Reading an Interface: An 80-Residue Minibinder on a MEKHLA Domain Protein

The surface this binder covers is a mixed one: an aromatic helical patch, the edge of a neighboring strand, a loop carrying positive charge and an aromatic ring, and a greasy pocket lined by strands. The target is a MEKHLA domain-containing protein from Cyanophyceae. The binder is a small protein of three helices with a loop-like tail.

Target sequence: MTTQPWLTPAAIAQVQLILDSYHHWFGADLIDRSESPQKQAAILFDAPLVVFSHGTEADPIYNYGSRLGLELWERSWEELLQMPSRQSAEPLAQVQAERNQLLASSRSYGFKTGFSGVRITKSGKRVRIEDVKLWDLLDPAGNYRGQAAVYSKWTNLD
Starting binder sequence: MTPEERAELVELIFDLIIFVENEEARADPDDEDDRRLARAARRLIWRLFDFLTPDEKQRLAEMMYEYNREHGGDGYDDYF

Predicted starting complex, target first:
Amino acid sequence: MTTQPWLTPAAIAQVQLILDSYHHWFGADLIDRSESPQKQAAILFDAPLVVFSHGTEADPIYNYGSRLGLELWERSWEELLQMPSRQSAEPLAQVQAERNQLLASSRSYGFKTGFSGVRITKSGKRVRIEDVKLWDLLDPAGNYRGQAAVYSKWTNLD
Amino acid sequence: MTPEERAELVELIFDLIIFVENEEARADPDDEDDRRLARAARRLIWRLFDFLTPDEKQRLAEMMYEYNREHGGDGYDDYF
Repeated sequence: MTTQPWLTPAAIAQVQLILDSYHHWFGADLIDRSESPQKQAAILFDAPLVVFSHGTEADPIYNYGSRLGLELWERSWEELLQMPSRQSAEPLAQVQAERNQLLASSRSYGFKTGFSGVRITKSGKRVRIEDVKLWDLLDPAGNYRGQAAVYSKWTNLD
Repeated sequence: MTPEERAELVELIFDLIIFVENEEARADPDDEDDRRLARAARRLIWRLFDFLTPDEKQRLAEMMYEYNREHGGDGYDDYF
């Protein structure tokens, strides 16, 4: 068991996908790209940003979370990697999200900005996340690999 | 392309993104034609961004921000 799972080869590759795709959609870099991929993974994990991504499963599972994101959700890296992305939503929203994901397939068409929503932490706290950016992850051949989100603003609702 | 033509292209790409997202929400996941169309639309939009400058991409992000503030910023959002 690794003590820094966010610096494994798989996590480093996922960070490159997140950052390359971010640049493709937004025309800017989320973090400085001049350092090695390994250092970029360390920088992103410790950035003052909540960053999550999920994969391409029919019920998408998280496959990355920044330190701030893990702290906000009150979840470990291992817990996150077993977590369906819909599970962070309120109960009624989880049912609607599950249905929408099944009907709309695992694909989206680019990015969203400026949205907000309510998320539920492991202990049941309600958090309103704000000014969220969401973008498709695409490999160099243009194949969909999941989605990522980033935000740095939230309000505790409890 | 002229500046006016590029501005029109940006507007058209924005409209296409919104249209495709709405059609994706209506798509039947068991219908192969719907799945094929969704794959093609995703690839088209992705490829169109190869032709955009960084400023044009940032413009689209601003347009999306304003759109979502008006149409669903506080609602349920099922991407995360």

On the target, the helical patch is H23, H24, W25 and F26. The strand runs through F111, K112, T113 and G114, the loop includes R107, S108 and Y109, and the pocket includes F52, S53, L134 and A149. In the starting design, binder helix 1 faces Y109, helix 2 spans Y109, W25 and D136, helix 3 lies along the patch and the strand, and the tail reaches the pocket. Every structure here is modelled, and each verdict on binding is read from those modelled interfaces, not measured in a laboratory.

Each candidate carries one mutation and is compared with the baseline, the best design so far. The baseline changes only when a candidate is predicted to bind better.

Problem: The binder's tail ends with F80, which packs against target F52, S53, H54, Y62, L134, Q147, A148 and A149, while its backbone hydrogen-bonds to R119. What happens with F to I at position 80?

Solution: Predicted binding is stronger, and I80 joins the baseline. The new side chain still packs on F52, S53, Y62, L134 and A149, and the backbone bond to R119 stays. Isoleucine remains hydrophobic, which suits the pocket, but it touches fewer residues than phenylalanine did, so the contacts don't explain the gain.

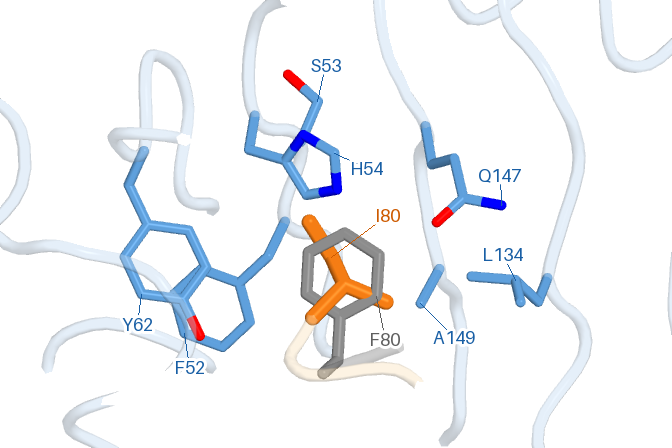
F to I at position 80, with the old side chain gray, the new one orange, and target residues F52, S53, H54, Y62, L134, Q147 and A149 blue. Each close-up shows one of several predicted models, with close polar atoms joined by dashes; the discussion ignores those that don't recur across predictions.

Problem: In helix 2, binder F49 packs on target H24, W25 and F111. Can a smaller greasy side chain do the same job, with F to L at position 49?

Solution: The candidate is predicted to bind worse, so F49 stays. L49 packs only on W25. Nearby, binder W46 loses its backbone hydrogen bond to H24, although the binder's A25 and A27 gain backbone bonds to target R99. Leucine is hydrophobic but has no ring, and it probably fills this aromatic site less well.

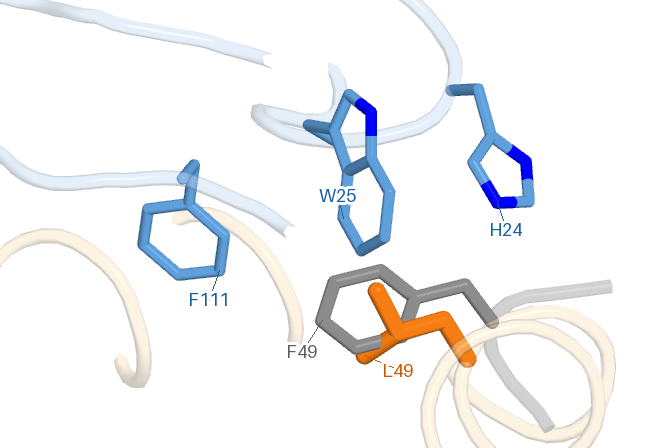
F to L at position 49, beside target residues H24, W25 and F111.

Problem: Helix 3 places Y65 over target T113 and G114. Its backbone bonds to T113 and its side chain hydrogen-bonds to D131. Does Y to Q at position 65, polar but without a ring, hold on?

Solution: By the model, this one is less likely to bind, and the baseline is unchanged. Q65 only grazes T113 and G114, and both hydrogen bonds are gone. The likely reason is the loss of the large aromatic side chain, which glutamine's polarity doesn't make up for.

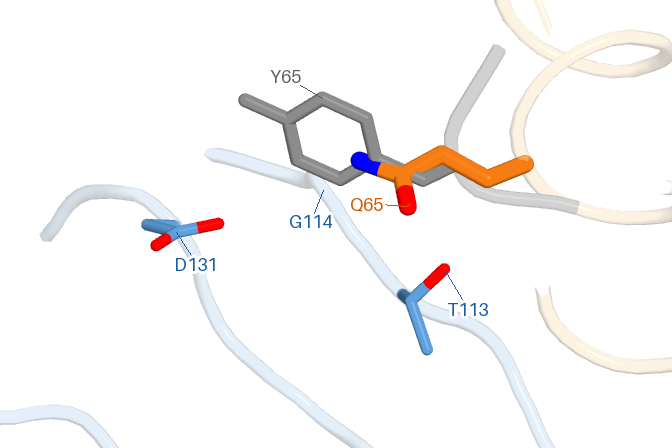
Y to Q at position 65, with target residues T113, G114 and D131.

Problem: E24, in binder helix 1, has only light contact with the target loop at A104, S105, S106 and R107. What does E to F at position 24 do there?

Solution: Predicted binding is far stronger, and F24 joins I80 in the baseline. F24 now packs on target Y109. Binder A38 also gains packing on Y109, and R42 gains packing on Y144. An aromatic side chain probably suits a neighboring tyrosine better than a charged one that was making little contact.

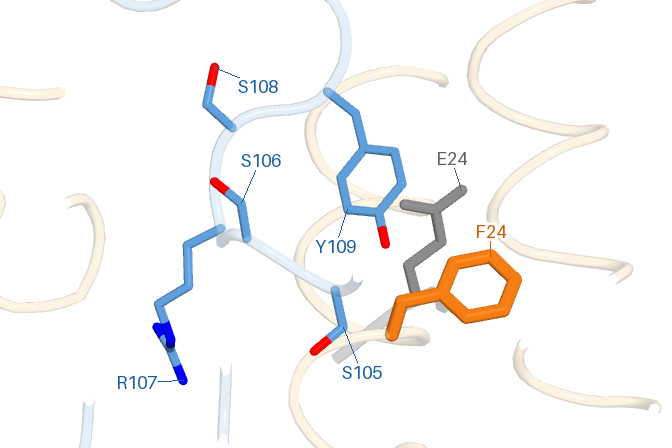
E to F at position 24, near target residues S105, S106, R107, S108 and Y109.

Problem: D77 in the binder's tail forms a salt bridge with target R107 and a hydrogen bond with N100. What if a large aromatic replaces the charge, with D to W at position 77?

Solution: Predicted binding is about the same, so D77 stays. W77 merely brushes N100, and the salt bridge is gone. Losing a charge pair with so little effect suggests that this one adds little to the prediction.

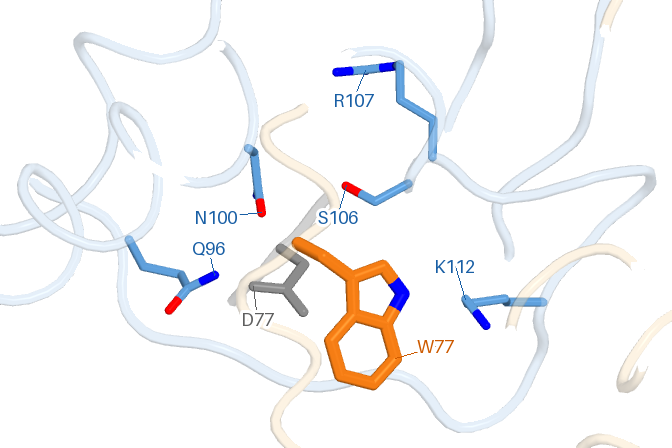
D to W at position 77, with target residues Q96, N100, S106, R107 and K112.

Problem: Back at F49, which packs on target H24, W25 and F111, the next candidate keeps a ring but makes it more polar. How does F to H at position 49 fare?

Solution: It is predicted to bind far worse, and F49 remains. H49 packs on W25 and F111 and hydrogen-bonds to the backbone of W25, but it loses H24. Farther off, binder R42 loses its salt bridge with D136, and F24 and A38 no longer pack on Y109. The more polar ring is probably a poorer match for this greasy site, even with a new hydrogen bond.

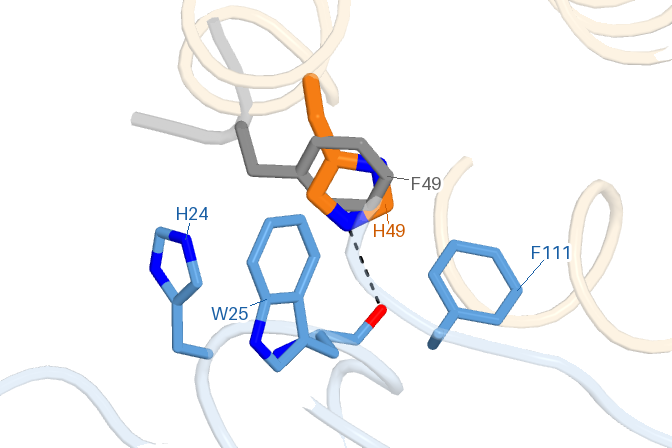
F to H at position 49, beside target residues H24, W25 and F111.

Problem: I45, in helix 2, packs on target W25. Would I to T at position 45, which is smaller and partly polar, serve as well?

Solution: The model makes this candidate much less likely to bind, so I45 stays. T45 barely reaches W25 and S108, and binder V20, F24 and A38 all lose their packing on Y109. Threonine probably offers too little hydrophobic surface here.

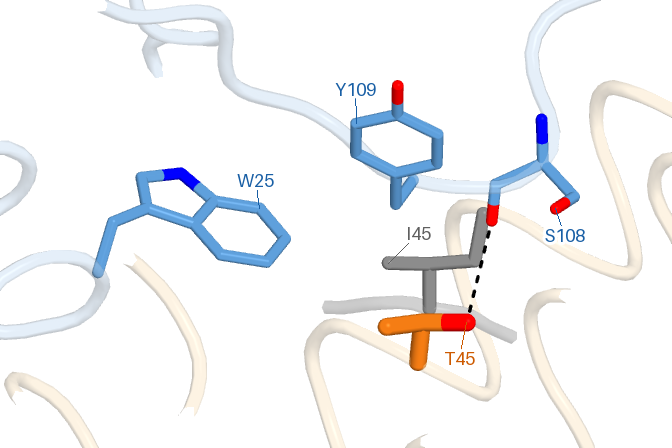
I to T at position 45, with target residues W25, S108 and Y109.

Problem: In the tail, Y79 packs on target A89, A93 and A97, and its backbone hydrogen-bonds to S85. What changes with Y to D at position 79?

Solution: No real change in predicted binding, and the baseline keeps Y79. D79 loses the alanine packing but keeps the backbone bond to S85. The packing therefore seems to count for little in the prediction.

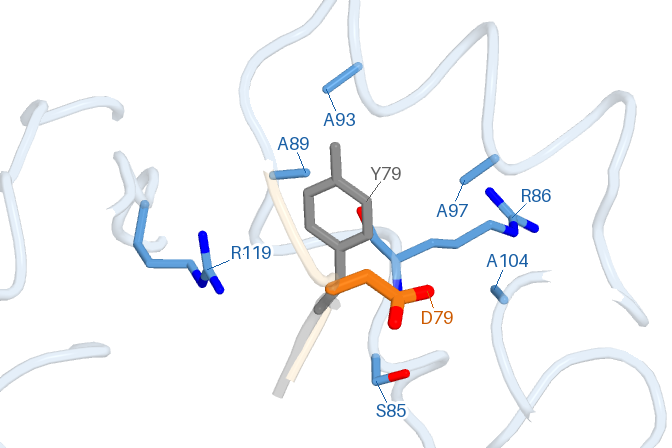
Y to D at position 79, near target residues S85, R86, A89, A93, A97, A104 and R119.

Problem: N68, in helix 3, uses its side chain to hydrogen-bond to the backbone of target T113. What if that side chain is removed, with N to G at position 68?

Solution: Predicted binding is weaker, and N68 is kept. G68 makes no steady contact with the target. Binder A61 also loses its backbone bond to T113, and M64 loses its packing on K112. Glycine has no side chain with which to replace the lost hydrogen bond, which probably accounts for at least part of the drop.

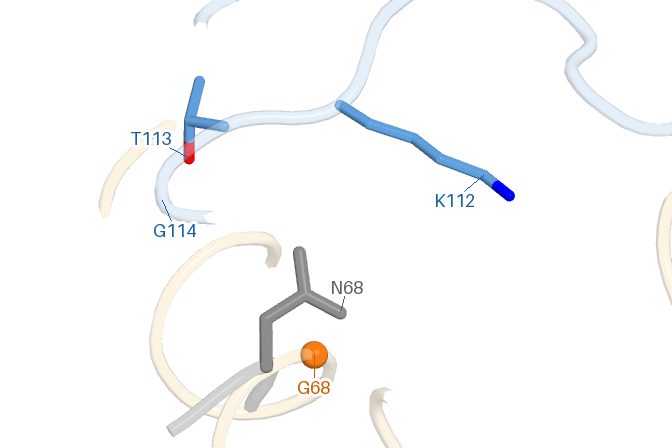
N to G at position 68, with target residues K112, T113 and G114.

Problem: A61 is a small residue in helix 3 that packs on target F26, while its backbone bonds to T113. Does A to L at position 61 make use of more greasy surface?

Solution: This candidate is predicted to bind far worse, so the alanine stays. L61 packs on both F26 and F111, but the backbone bond to T113 disappears, the binder's placement shifts, and V20, F24 and A38 lose Y109. The larger side chain is probably too bulky for this close contact.

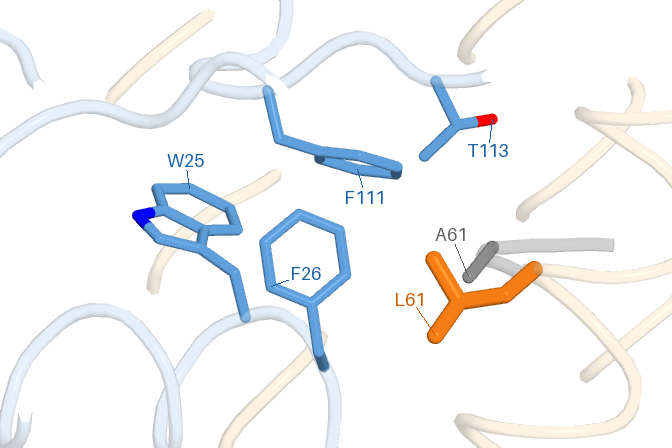
A to L at position 61, with target residues W25, F26, F111 and T113.

Problem: K57, in helix 3, hydrogen-bonds through its side chain to the backbone of target H24 and packs on H24, W25, F26 and G27. What does reversing the charge do, with K to E at position 57?

Solution: Predicted binding is far weaker, and K57 remains in the baseline. The model can't place this candidate reliably, so there are no new contacts to compare. The reversed charge is a plausible cause, but the contacts can't confirm it.

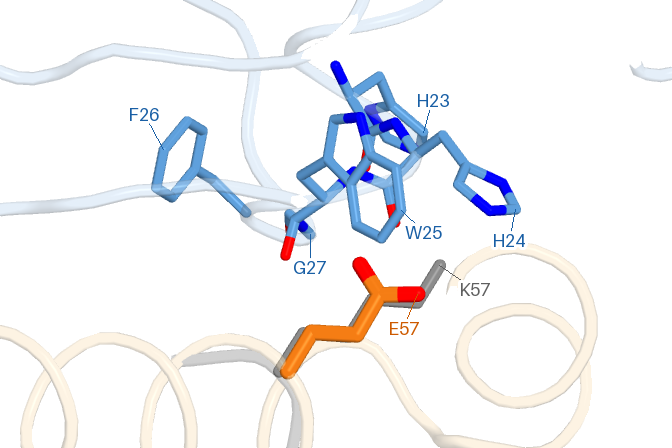
K to E at position 57, laid onto the earlier design's pose, with target residues H23, H24, W25, F26 and G27.

Problem: A61 again packs on target F26 and bonds through its backbone to T113. Methionine is long and flexible, so how does A to M at position 61 compare?

Solution: By the model, it is much less likely to bind, and A61 stays. M61 gains F111 and keeps F26, yet the backbone bond to T113 is lost, and V20, F24 and A38 lose their packing on Y109. Flexibility doesn't seem to relieve the probable crowding.

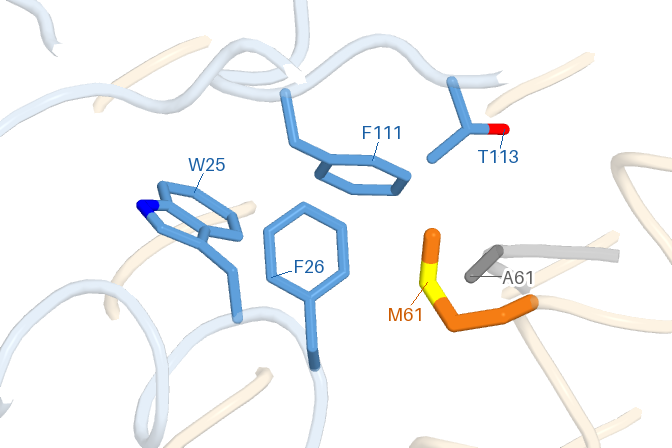
A to M at position 61, with target residues W25, F26, F111 and T113.

Problem: R42, in helix 2, forms a salt bridge with target D136 and packs on Y109 and Y144. Could an aromatic do better among those tyrosines, with R to F at position 42?

Solution: The candidate is predicted to bind far worse, so R42 is retained. F42 packs on R107, S108 and Y109, but V20, F24 and A38 all lose Y109. Phenylalanine carries no charge to pair with D136, a likely part of the loss.

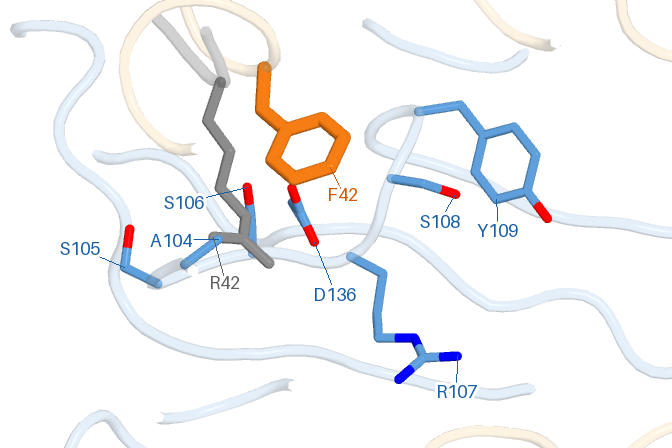
R to F at position 42, near target residues A104, S105, S106, R107, S108, Y109 and D136.

Problem: A38, in helix 2, packs on target Y109. Does a longer, polar side chain add anything, with A to Q at position 38?

Solution: Predicted binding holds level, and A38 stays. Q38 keeps the packing on Y109 and adds a hydrogen bond to it, while tail residues D78 and Y79 lose some packing. The extra bond brings no clear benefit, and the contacts don't settle why.

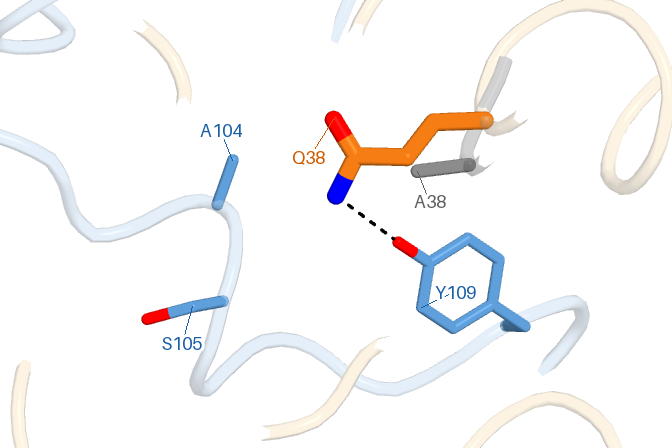
A to Q at position 38, with target residues A104, S105 and Y109.

Problem: At position 61, where alanine packs on target F26 and its backbone bonds to T113, the remaining question is a compact, branched side chain. What does A to I do?

Solution: It too is predicted to bind far worse, and the baseline is unchanged. I61 packs on F26 and F111 but loses the backbone bond to T113. Binder Y65 loses its own backbone bond to T113 as well. As with leucine and methionine, added bulk is the likeliest fault.

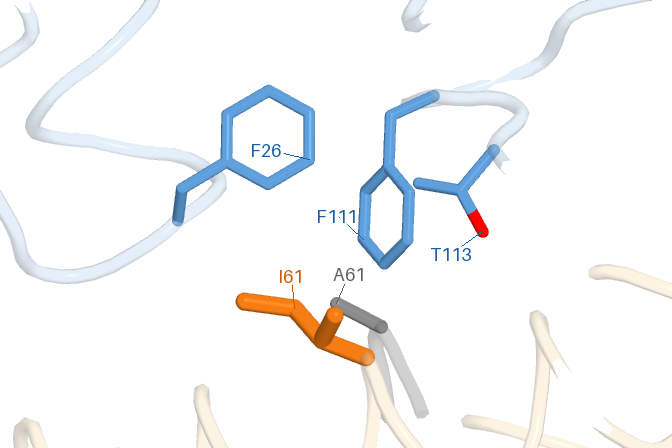
A to I at position 61, with target residues F26, F111 and T113.

Problem: D77 pairs with target R107 and hydrogen-bonds to N100. What if the size is kept but the charge removed, with D to N at position 77?

Solution: The prediction hardly moves, so D77 stays. N77 just touches N100 and R107, without the salt bridge, and several other tail contacts disappear. Like the tryptophan candidate, this suggests that the charge matters little here.

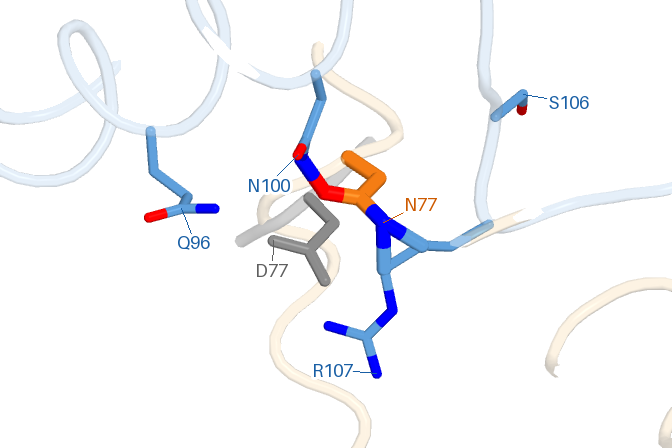
D to N at position 77, with target residues Q96, N100, S106 and R107.

Problem: D50, in helix 2, only skims target H24. What follows from D to G at position 50, which removes the side chain altogether?

Solution: The candidate is predicted to bind better, and G50 enters the baseline. Its own contact with H24 is as slight as before. Elsewhere, binder R39 gains Y144 and D78 gains F115, while P29 loses L102 and L103. These mixed changes give no clear reason for the gain.

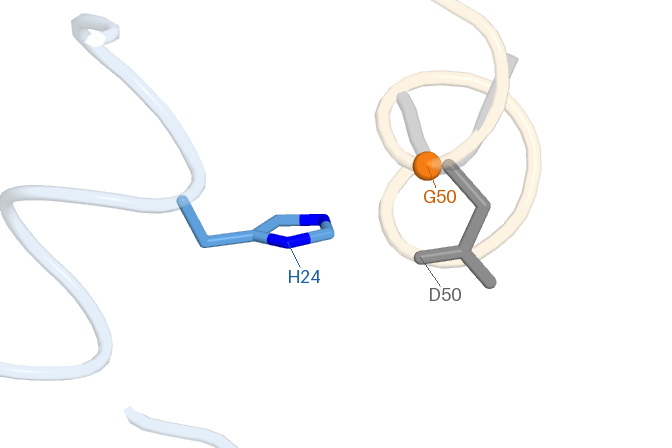
D to G at position 50, beside target residue H24.

The last baseline is the best design overall. It carries F24, G50 and I80, and is predicted to bind far better than the start.

Final binder sequence: MTPEERAELVELIFDLIIFVENEFARADPDDEDDRRLARAARRLIWRLFGFLTPDEKQRLAEMMYEYNREHGGDGYDDYI

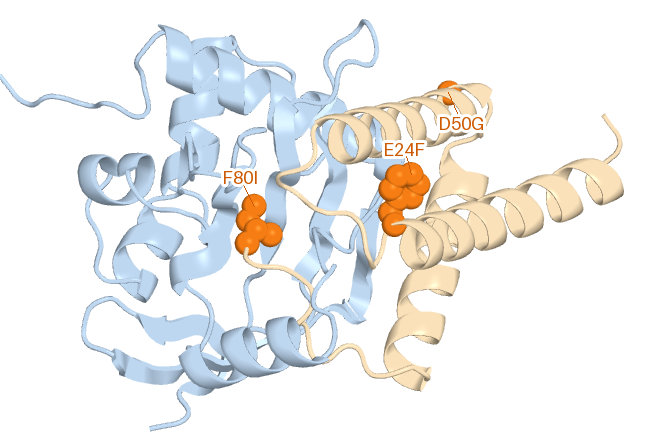
The whole final complex, with the target pale blue, the binder pale orange, and the side chains that differ from the start shown as orange spheres.

What does this target want from a binder? Over W25 and its neighbors, the predictions favor hydrophobic side chains: phenylalanine at 49, where both leucine and histidine do worse, and isoleucine rather than threonine at 45. Beside Y109, they strongly favor phenylalanine over glutamate at 24. Along the T113 strand, they favor tyrosine at 65, asparagine at 68, and a small residue at 61, where three larger hydrophobic ones all do far worse. Lysine at 57 and arginine at 42 look important too, the first beside H24 and the second facing D136.

The tail is more forgiving. Positions 77 and 79 tolerate the changes tried, as does 38 in helix 2, so a visible contact is not always one the prediction depends on. Isoleucine at 80 and glycine at 50 are favored for reasons the contacts leave open. The things to avoid are bulk at 61, a negative charge at 57, loss of the positive charge at 42, and polar or undersized replacements at 45 and 49.